The target is gamma-glutamylcyclotransferase from Schizophora flies.

Target sequence: MQKSNYLISMANKFYYFGFGSNMLASRIHIQNPTAKRIGAGRLENYRLDFHTGSKNWLGAPATIVPTPGAHVYGAIWEIDMCNLKDLDDQESVPDGVYIPISVPVHSLTSDSSITCRAYHLTNQPQTEIHDSGAQNNIPFDRQPSKTYLKVLVKGARESGIPEDYVQWLRGIKHNGKEVPAMEEKLELDQVELSF

Starting nanobody, numbered sequentially along the chain: QVQLVESGGGLVQAGGSLRLSCAASESLSSFEYMGWFRQAPGPEREFVATIVILEDSTYYRNSVKGRFTISRDNAKNTVYLQMNNMKPEDTAVYYCAARTQQGTTSEVAEFYWGQGTQVTVSS

Predicted complex (target, then binder):
Amino acid sequence: MQKSNYLISMANKFYYFGFGSNMLASRIHIQNPTAKRIGAGRLENYRLDFHTGSKNWLGAPATIVPTPGAHVYGAIWEIDMCNLKDLDDQESVPDGVYIPISVPVHSLTSDSSITCRAYHLTNQPQTEIHDSGAQNNIPFDRQPSKTYLKVLVKGARESGIPEDYVQWLRGIKHNGKEVPAMEEKLELDQVELSF
Amino acid sequence: QVQLVESGGGLVQAGGSLRLSCAASESLSSFEYMGWFRQAPGPEREFVATIVILEDSTYYRNSVKGRFTISRDNAKNTVYLQMNNMKPEDTAVYYCAARTQQGTTSEVAEFYWGQGTQVTVSS
């Protein structure tokens, strides 16, 4: 009787690369409580950008856009395969907000490439938010909310992402809007941004 | 390089059906996903449906879920959009899109559009 392939733990799990609010454990665990952070990852030839809007965050959520020579840091999560639909639901895939993709992520912990599920906005920005940096040229309607950016900063630090990238995140222009329920739930009062 | 050719657009009465086809110039296995977007008079293309090629998983905009079905035929390098119970708000130019696979950290993913096919739903 053949049961050995069913018991291989890696066959029952997948990896997820989170570069937005899901870098923060307390955020991803709201809908994906079994997600286990493996460490920080680096995705080459993509840039972090912001577009559209989110009613839940009162500002533009994060996306990644293919961009030669650029990079994005994020958290690598190990998630049970039975929770794949839960992650897609959290990313609003059924609502047509994000599209799932598979990307090769360099793990900063294992120094190897890990194939990860990731998500990009269906409606991608046509112009880069920063030709030389994100801080100075973001149109108001593409700015993240203050609360959302705090989540990114806290999540990036918690994930062990390099400090110069964290400082870059702190400097992103935001629209000043706050989501008090999320500020409290995610304990964001100690997070400092540059603006 | 990659060419996507849409067909099957036209005029249909409300409640009717149409089937769009998108023929790719390469094997479908070259793509991470293929999908359909649409643009009505106005500013932006909106997502309609995608199929993730290797997973054979499908995703839909909520307003079309249950009415539209994306599918594929690997032998013909073709992706289909079956549109049932069509409504006037479905009127748009429908574009096929494809995103290439990114197998290594040094690769850059590419994104291709077709030329579009007009779909008009009369009330």
């Amino acid at each position: 009787m053949q049961k050995s392939n069913y018991l291989i733990s890696m066959a029952n799990k997948f990896y997820y690369f989170g570069f937005g609010s899901n870098m923060l454990a307390s955020r991803i665990h709201i809908q994906n409580p079994t997600a286990k952070r493996i460490g920080a990852g680096r995705l080459e030839n993509y840039r972090l950008d912001f577009h559209t809007g989110s009613k839940n965050w009162l500002g533009a959520p994060a996306t990644i856009v293919p961009t030669p020579g650029a990079h994005v840091y994020g958290a690598i999560w190990e998630i049970d395969m039975c929770n794949l639909k839960d992650l897609d639901d959290q990313e609003s895939v059924p609502d047509g907000v994000y599209i799932p993709i598979s990307v090769p992520v360099h793990s900063l912990t294992s120094d190897s490439s890990i194939t990860c599920r990731a998500y990009h906005l269906t409606n991608q920005p046509q112009t880069e938010i920063h030709d030389s940096g994100a801080q100075n040229n973001i149109p108001f309607d593409r700015q993240p909310s203050k609360t959302y950016l705090k989540v990114l900063v806290k999540g990036a630090r918690e994930s062990g992402i390099p400090e110069d990238y964290v400082q870059w995140l702190r400097g992103i222009k935001h629209n000043g809007k706050e989501v008090p329920a999320m500020e409290e739930k995610l304990e964001l009062d100690q997070v400092e941004l540059s603006f | 390089q990659v060419q996507l050719v849409e067909s099957g657009g036209g005029l249909v009465q409300a409640g009717g059906s149409l089937r769009l086809s998108c023929a790719a110039s390469e094997s479908l296995s070259s793509f991470e996903y293929m999908g359909w977007f649409r643009q009505a008079p106005g500013p932006e293309r909106e997502f309609v449906a995608t199929i993730v090629i290797l997973e054979d998983s499908t995703y839909y905009r909520n307003s079309v879920k249950g009415r539209f079905t994306i599918s594929r035929d690997n032998a013909k390098n073709t992706v289909y959009l079956q549109m049932n119970n069509m409504k006037p708000e479905d009127t748009a130019v429908y574009y096929c899109a494809a995103r290439t696979q990114q197998g290594t950290t040094s690769e850059v993913a590419e994104f291709y559009w077709g030329q579009g096919t007009q779909v008009t739903v009369s009330s």

All structures and binding effects here come from computation, not measurement.

Would a variant with Thr50Asp and Arg99Ser bind better or worse than its parent, the starting nanobody? In CDR2, Thr50 rests against the target's Ile99, while Arg99 in CDR3 hydrogen-bonds to the target's Tyr46 and lies against Ile101. The prediction is far worse, with no reliable placement on the target. A charge beside isoleucine may be costly, and serine may leave a gap, but either change could be responsible.

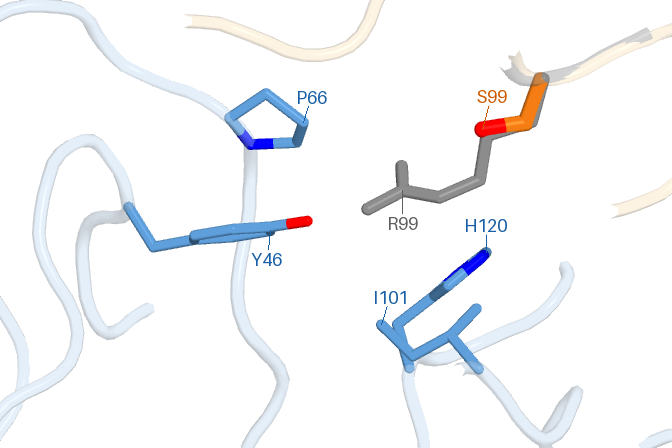
Arg99Ser overlaid on the parent's pose near the target's Tyr46, Pro66, Ile101 and His120, with the old side chain gray, the new one orange and target residues blue. Here and below, any dashes link polar atoms that lie close in one sampled model; the discussion ignores those that don't recur across predictions.

Is Glu32Tyr expected to keep, gain or lose binding? Glu32, in CDR1, lies along the target's Ile101 and Ser102 and hydrogen-bonds to the Ser102 backbone. It is likely to lose a great deal, and no dependable complex emerges. A rigid ring probably cannot reproduce the way glutamate both follows this strand and bonds to it.

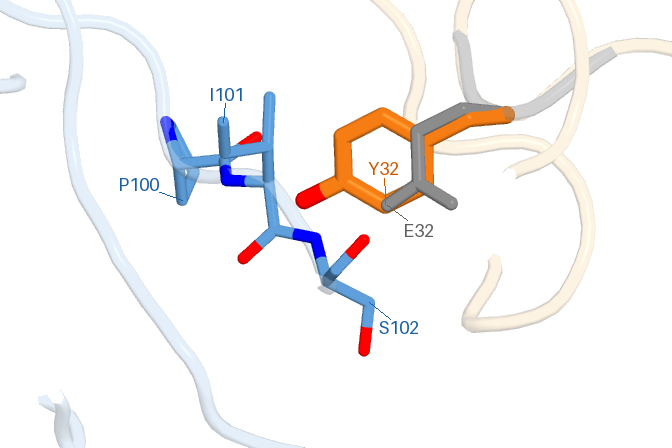
Glu32Tyr overlaid on the parent's pose beside the target's Pro100, Ile101 and Ser102.

Does Val108Asn make a stronger binder, a weaker one or no difference? Val108, in CDR3, nestles against the target's Asn45 and Pro68. The predicted binder is much weaker, and its position on the target becomes uncertain. Asparagine is similar in size but polar, which suggests that the surface by Pro68 prefers a nonpolar partner.

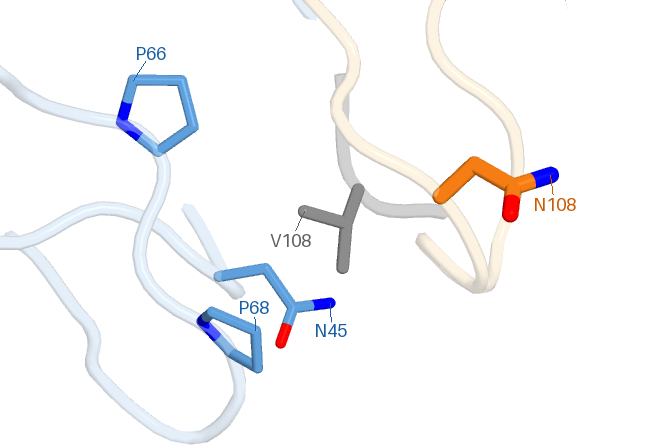
Val108Asn overlaid on the parent's pose near the target's Asn45, Pro66 and Pro68.

Do Ser106Leu and Glu107Tyr together tend to improve or spoil binding? Both original CDR3 residues hydrogen-bond through their backbones to the target's Asn45. The pair is predicted to spoil it. Leu106 keeps its bond and meets the target's Glu44, but Tyr107 makes no lasting contact, and the binder's own Glu44 loses a hydrogen bond to the target's Asn123. Larger side chains may shift the loop enough to disturb even backbone contacts, though the two changes cannot be separated.

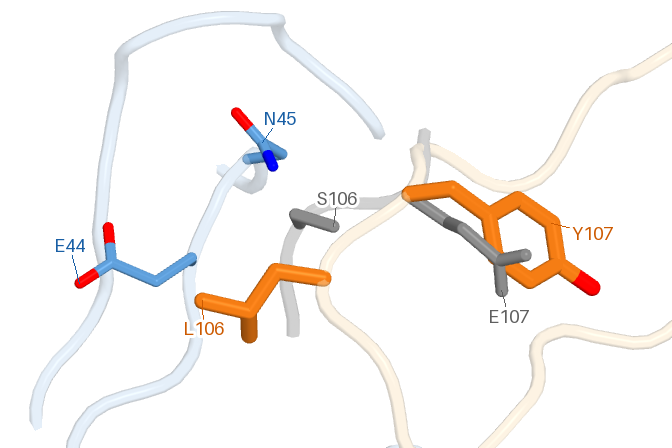
Ser106Leu and Glu107Tyr beside the target's Glu44 and Asn45.

Would Arg99Lys bind better or worse than the parent? It keeps the positive charge of the arginine that touches the target's Tyr46 and Ile101. It is predicted to be far worse, with no convincing binding arrangement. Keeping the charge is evidently not enough, and the shape of the side chain may matter more.

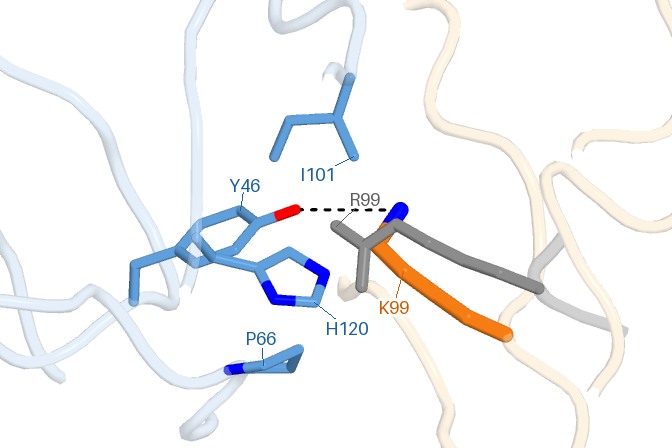
Arg99Lys among the target's Tyr46, Pro66, Ile101 and His120.

Should we expect Tyr33Gln to keep, gain or lose binding? Tyr33, in CDR1, covers the target's Ile99 and Ile101 and hydrogen-bonds to His120. It is likely to lose binding. Gln33 bonds to the backbone of the target's Pro100 but gives up the tyrosine's contacts. The binder's Glu44 and Thr105 also lose their bonds to the target's Asn123 and Asn45, respectively. The new polar contact seems a poor trade for a ring lying on a hydrophobic surface.

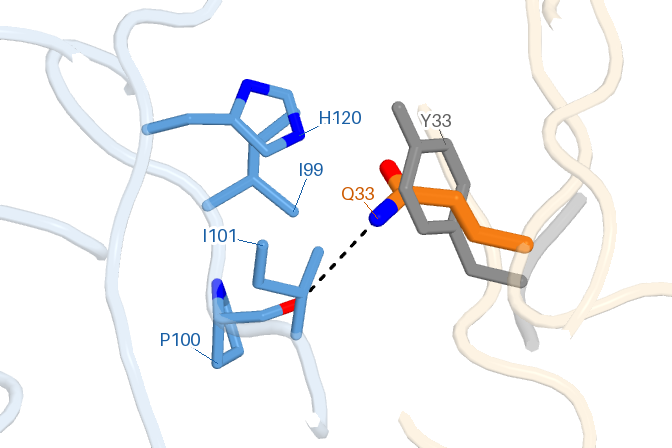
Tyr33Gln near the target's Ile99, Pro100, Ile101 and His120.

Where do Thr104Ser and Thr105Pro together belong: stronger, weaker or unchanged? In CDR3, Thr104 only grazes the target's Pro104, while Thr105 leans on that proline and makes a backbone hydrogen bond to Asn45. The modelled binder is stronger, and this variant becomes the parent. Ser104 and Pro105 preserve those contacts, although the binder's Glu44 loses its bond to the target's Asn123. The contacts do not explain the gain. Proline may stiffen the loop in a useful shape, but the serine could also contribute.

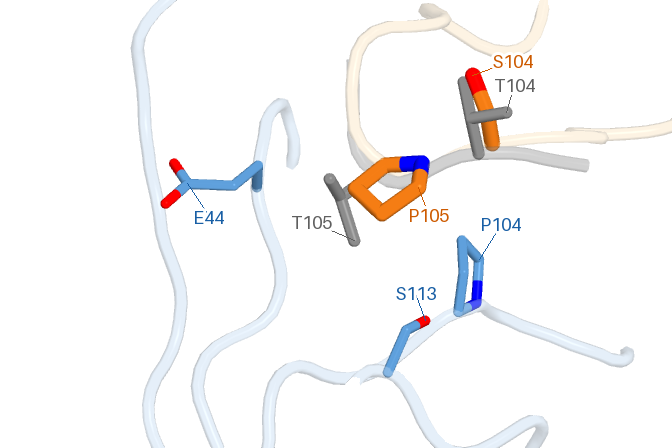
Thr105Pro and Thr104Ser near the target's Glu44, Pro104 and Ser113.

Does combining Tyr33His with Ser106His improve binding or spoil it? In the new parent, Tyr33 touches the target's Ile99, Ile101 and His120, hydrogen-bonding to the last, and Ser106 bonds through its backbone to Asn45. The predictions suggest it does neither, so the parent stays. His33 retains the Ile99 contact and the His120 bond, and His106 retains the backbone bond. A smaller polar ring can apparently do much of the tyrosine's work, unless the two changes offset each other.

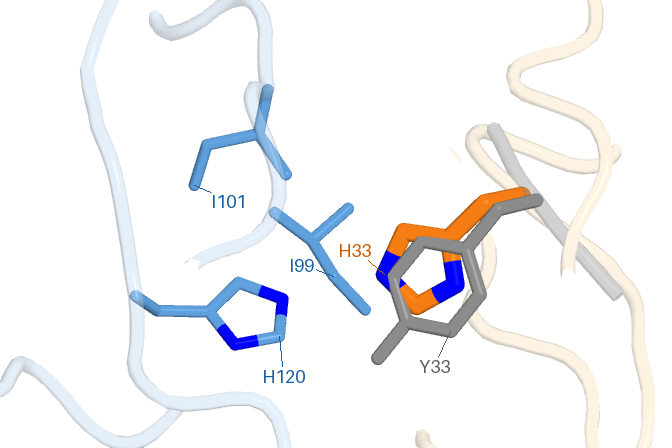
Tyr33His beside the target's Ile99, Ile101 and His120.

Would Tyr33Thr with Val52Ser bind better or worse than the parent? Tyr33 spans the target's Ile99, Ile101 and His120, and Val52 in CDR2 brushes Pro100. The pair is predicted to be far worse, and the nanobody finds no well-defined seat. Threonine is probably too short to replace the ring, and serine removes further nonpolar surface, though neither can be blamed individually.

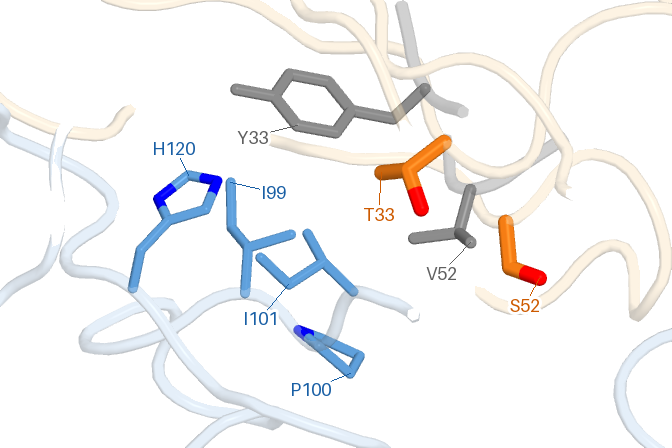
Tyr33Thr and Val52Ser near the target's Ile99, Pro100, Ile101 and His120.

Is a variant with Glu55Asp and Gln102Val expected to keep, gain or lose binding? Glu55, in CDR2, forms a salt bridge with the target's Arg117. Gln102, in CDR3, hydrogen-bonds to the target's Tyr46 and rests on Pro104. A large loss is likely, as no trustworthy complex is predicted. Aspartate keeps the charge with less reach, and valine has no side-chain group for hydrogen bonding, so either could account for it.

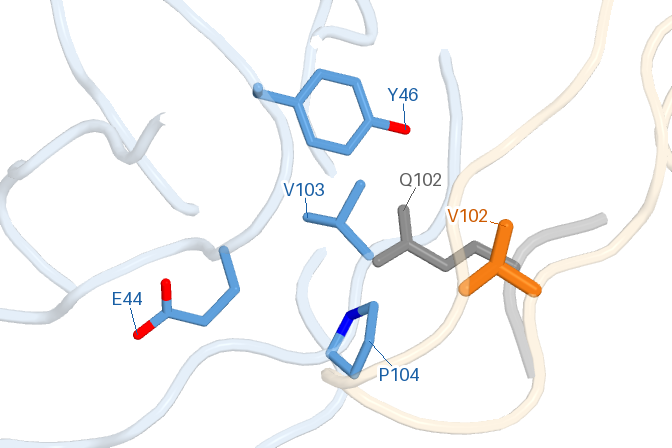
Gln102Val near the target's Glu44, Tyr46, Val103 and Pro104.

Is Glu32Tyr stronger, weaker or unchanged when made in the parent carrying Ser104 and Pro105? Here Glu32 touches the target's Ile101 and bonds to the Ser102 backbone. Predicted binding is again much weaker, without a settled position on the target. The altered CDR3 does not seem to relieve the need for glutamate's fit along this strand.

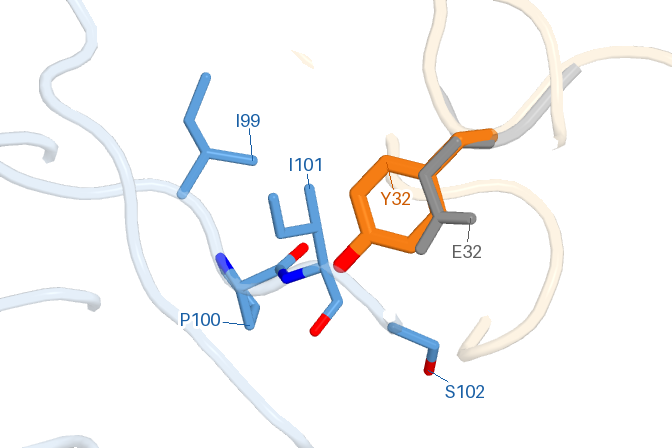
Glu32Tyr overlaid on the parent's pose along the target's Ile99, Pro100, Ile101 and Ser102.

Does Arg99Leu tend to improve or spoil binding? The parent's arginine still hydrogen-bonds to the target's Tyr46 and lies against Ile101. The change is predicted to improve it greatly, and this variant becomes the parent. Leu99 makes only light contact with the target's Tyr46, Pro66, Ile101 and His120. Meanwhile, the binder's Gln102 trades its hydrogen bond to Tyr46 for one to the target's Glu44 backbone and settles against Tyr46, and the binder's Glu32 gains contact with Ser102. Leucine probably suits this largely nonpolar hollow, avoiding a buried charge and leaving its neighbors room to adjust. That would also fit the result with lysine.

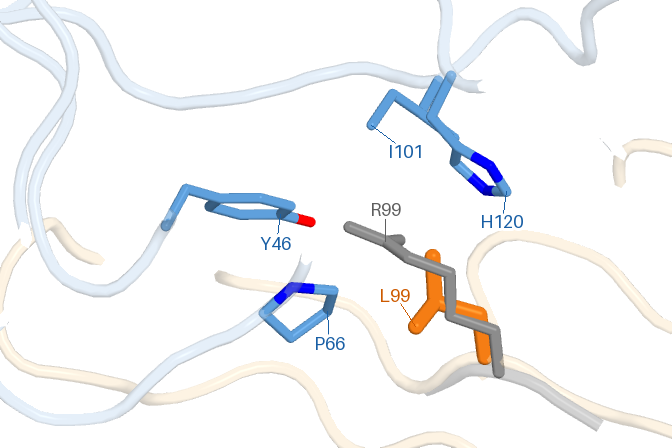
Arg99Leu among the target's Tyr46, Pro66, Ile101 and His120.

Would Leu99Phe with Val108Ile bind better or worse than this parent? Leu99 lightly touches the hollow around the target's Tyr46, and Val108 sits against Asn45 and Pro68. The prediction is far worse. Phe99 presses more fully on the target's Tyr46, Pro66 and Ile101, and Ile108 keeps the valine's contacts, but the binder's Ala109 comes away from Pro66. Added bulk at either position may prop the loop off the surface, so closer contact at one spot need not mean a better overall fit.

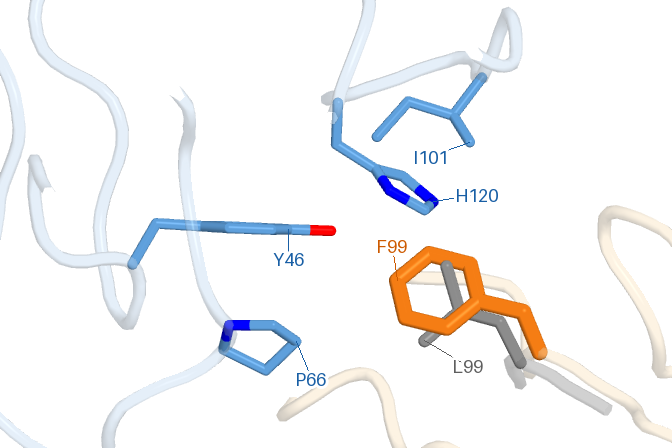
Leu99Phe among the target's Tyr46, Pro66, Ile101 and His120.

Is Leu99Val likely to keep, gain or lose binding? It shortens the side chain that skims the target's Tyr46, Pro66, Ile101 and His120. It is expected to lose a great deal. Val99 has no persistent contact with the target, and the binder's Glu32 loses its close fit against Ser102. A new backbone bond from framework Phe47 to the target's Asn123 does not compensate. Being hydrophobic seems insufficient here without leucine's reach and shape.

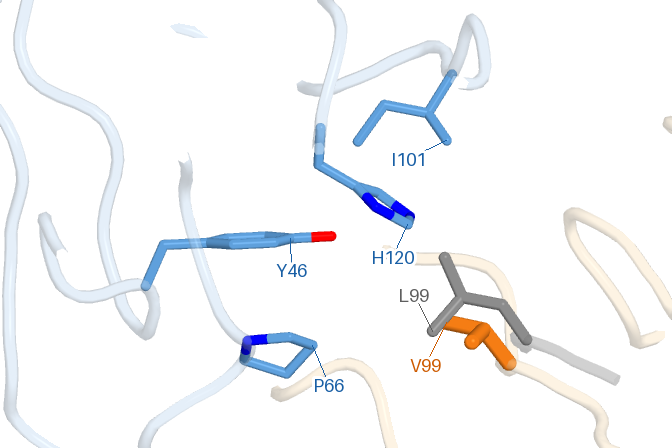
Leu99Val among the target's Tyr46, Pro66, Ile101 and His120.

Do Ser104Val and Pro105Glu give a stronger binder, a weaker one or no change? Ser104 just reaches the target's Pro104, while Pro105 rests on it and bonds through its backbone to Asn45. The modelled binder is much weaker. Neither new residue stays in touch with the target, and the binder's Ser106 also loses its bond to Asn45. This stretch of CDR3 appears to lift away, perhaps through losing proline's rigidity or bringing a negative charge near the target's Glu44, though the valine may share responsibility.

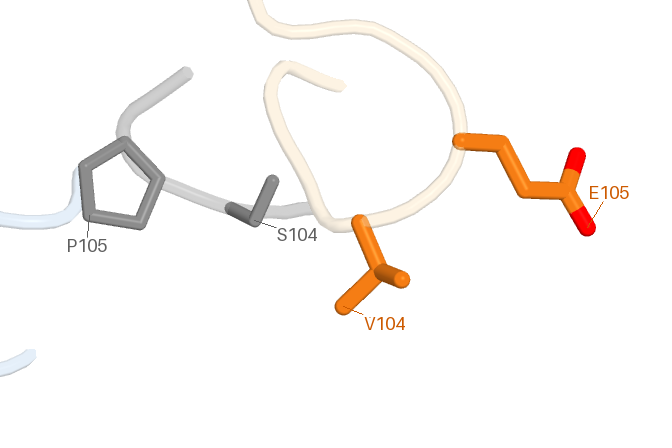
Pro105Glu and Ser104Val, with the parent overlaid on the variant's pose and no target residue near enough to draw.

Would Glu32Lys together with Val108Gln improve or spoil binding? Glu32 follows the target's Ile101 and Ser102 and bonds to the Ser102 backbone, while Val108 meets Asn45 and Pro68. The pair is predicted to spoil it badly, leaving no credible bound arrangement. Lysine cannot accept a hydrogen bond as glutamate can, and glutamine puts a polar group by the target's Pro68. Both ideas agree with the earlier single changes at these positions, but their shares are unknown.

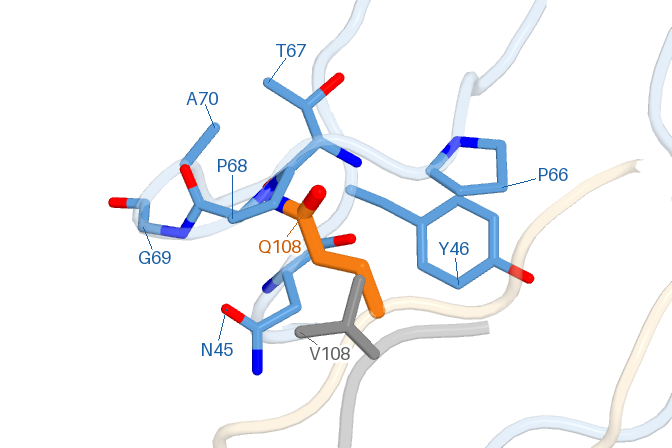
Val108Gln overlaid on the parent's pose near the target's Asn45, Tyr46, Pro66 and Pro68.

The best design overall carries Arg99Leu, Thr104Ser and Thr105Pro. It is predicted to bind far better than the starting nanobody, with a confidently modelled interface.

Final sequence: QVQLVESGGGLVQAGGSLRLSCAASESLSSFEYMGWFRQAPGPEREFVATIVILEDSTYYRNSVKGRFTISRDNAKNTVYLQMNNMKPEDTAVYYCAALTQQGSPSEVAEFYWGQGTQVTVSS

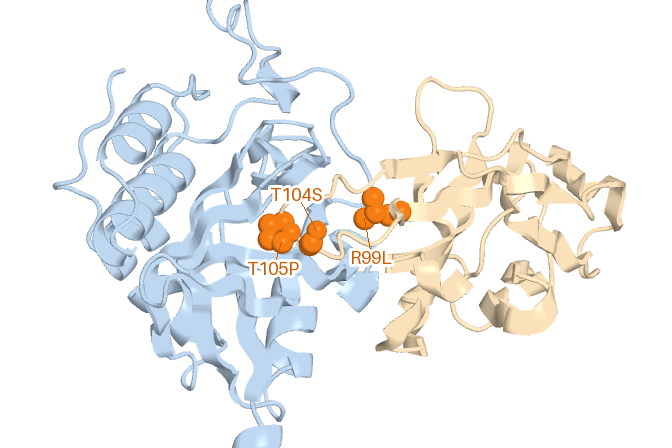
The whole final complex, with the target pale blue, the binder pale orange and the side chains that differ from the start shown as orange spheres.

On the target's strand from Ile99 to Ser102, the predictions favor a binder that covers the isoleucines and bonds to the backbone. That means glutamate at binder position 32 and a ring able to hydrogen-bond to the target's His120 at position 33, either tyrosine or possibly histidine. For the hollow beside the target's Tyr46, they favor leucine at binder position 99 over both charged side chains and the shorter valine.

Around the target's Asn45, they favor a CDR3 that holds its backbone close at positions 105 to 107, with Ser104 and Pro105 as the best pair tried. The binder's Gln102 bonds to the target's Glu44 backbone, and the small nonpolar Val108 and Ala109 meet Pro68 and Pro66, respectively. Further modelled support, never tested by single changes, comes from the binder's Glu55 pairing with Arg117, Val52 and Tyr59 lying on Pro100, and framework Phe47, Asn62 and Lys65 meeting the target's Pro94 to Gly96 stretch.

The predictions argue against tyrosine at binder position 32, loss of the ring at 33 and polar side chains at 108. Less certainly, since the evidence comes from paired changes, they also discourage extra bulk at 99 and 108 and changes that pull CDR3 away from the target's Asn45.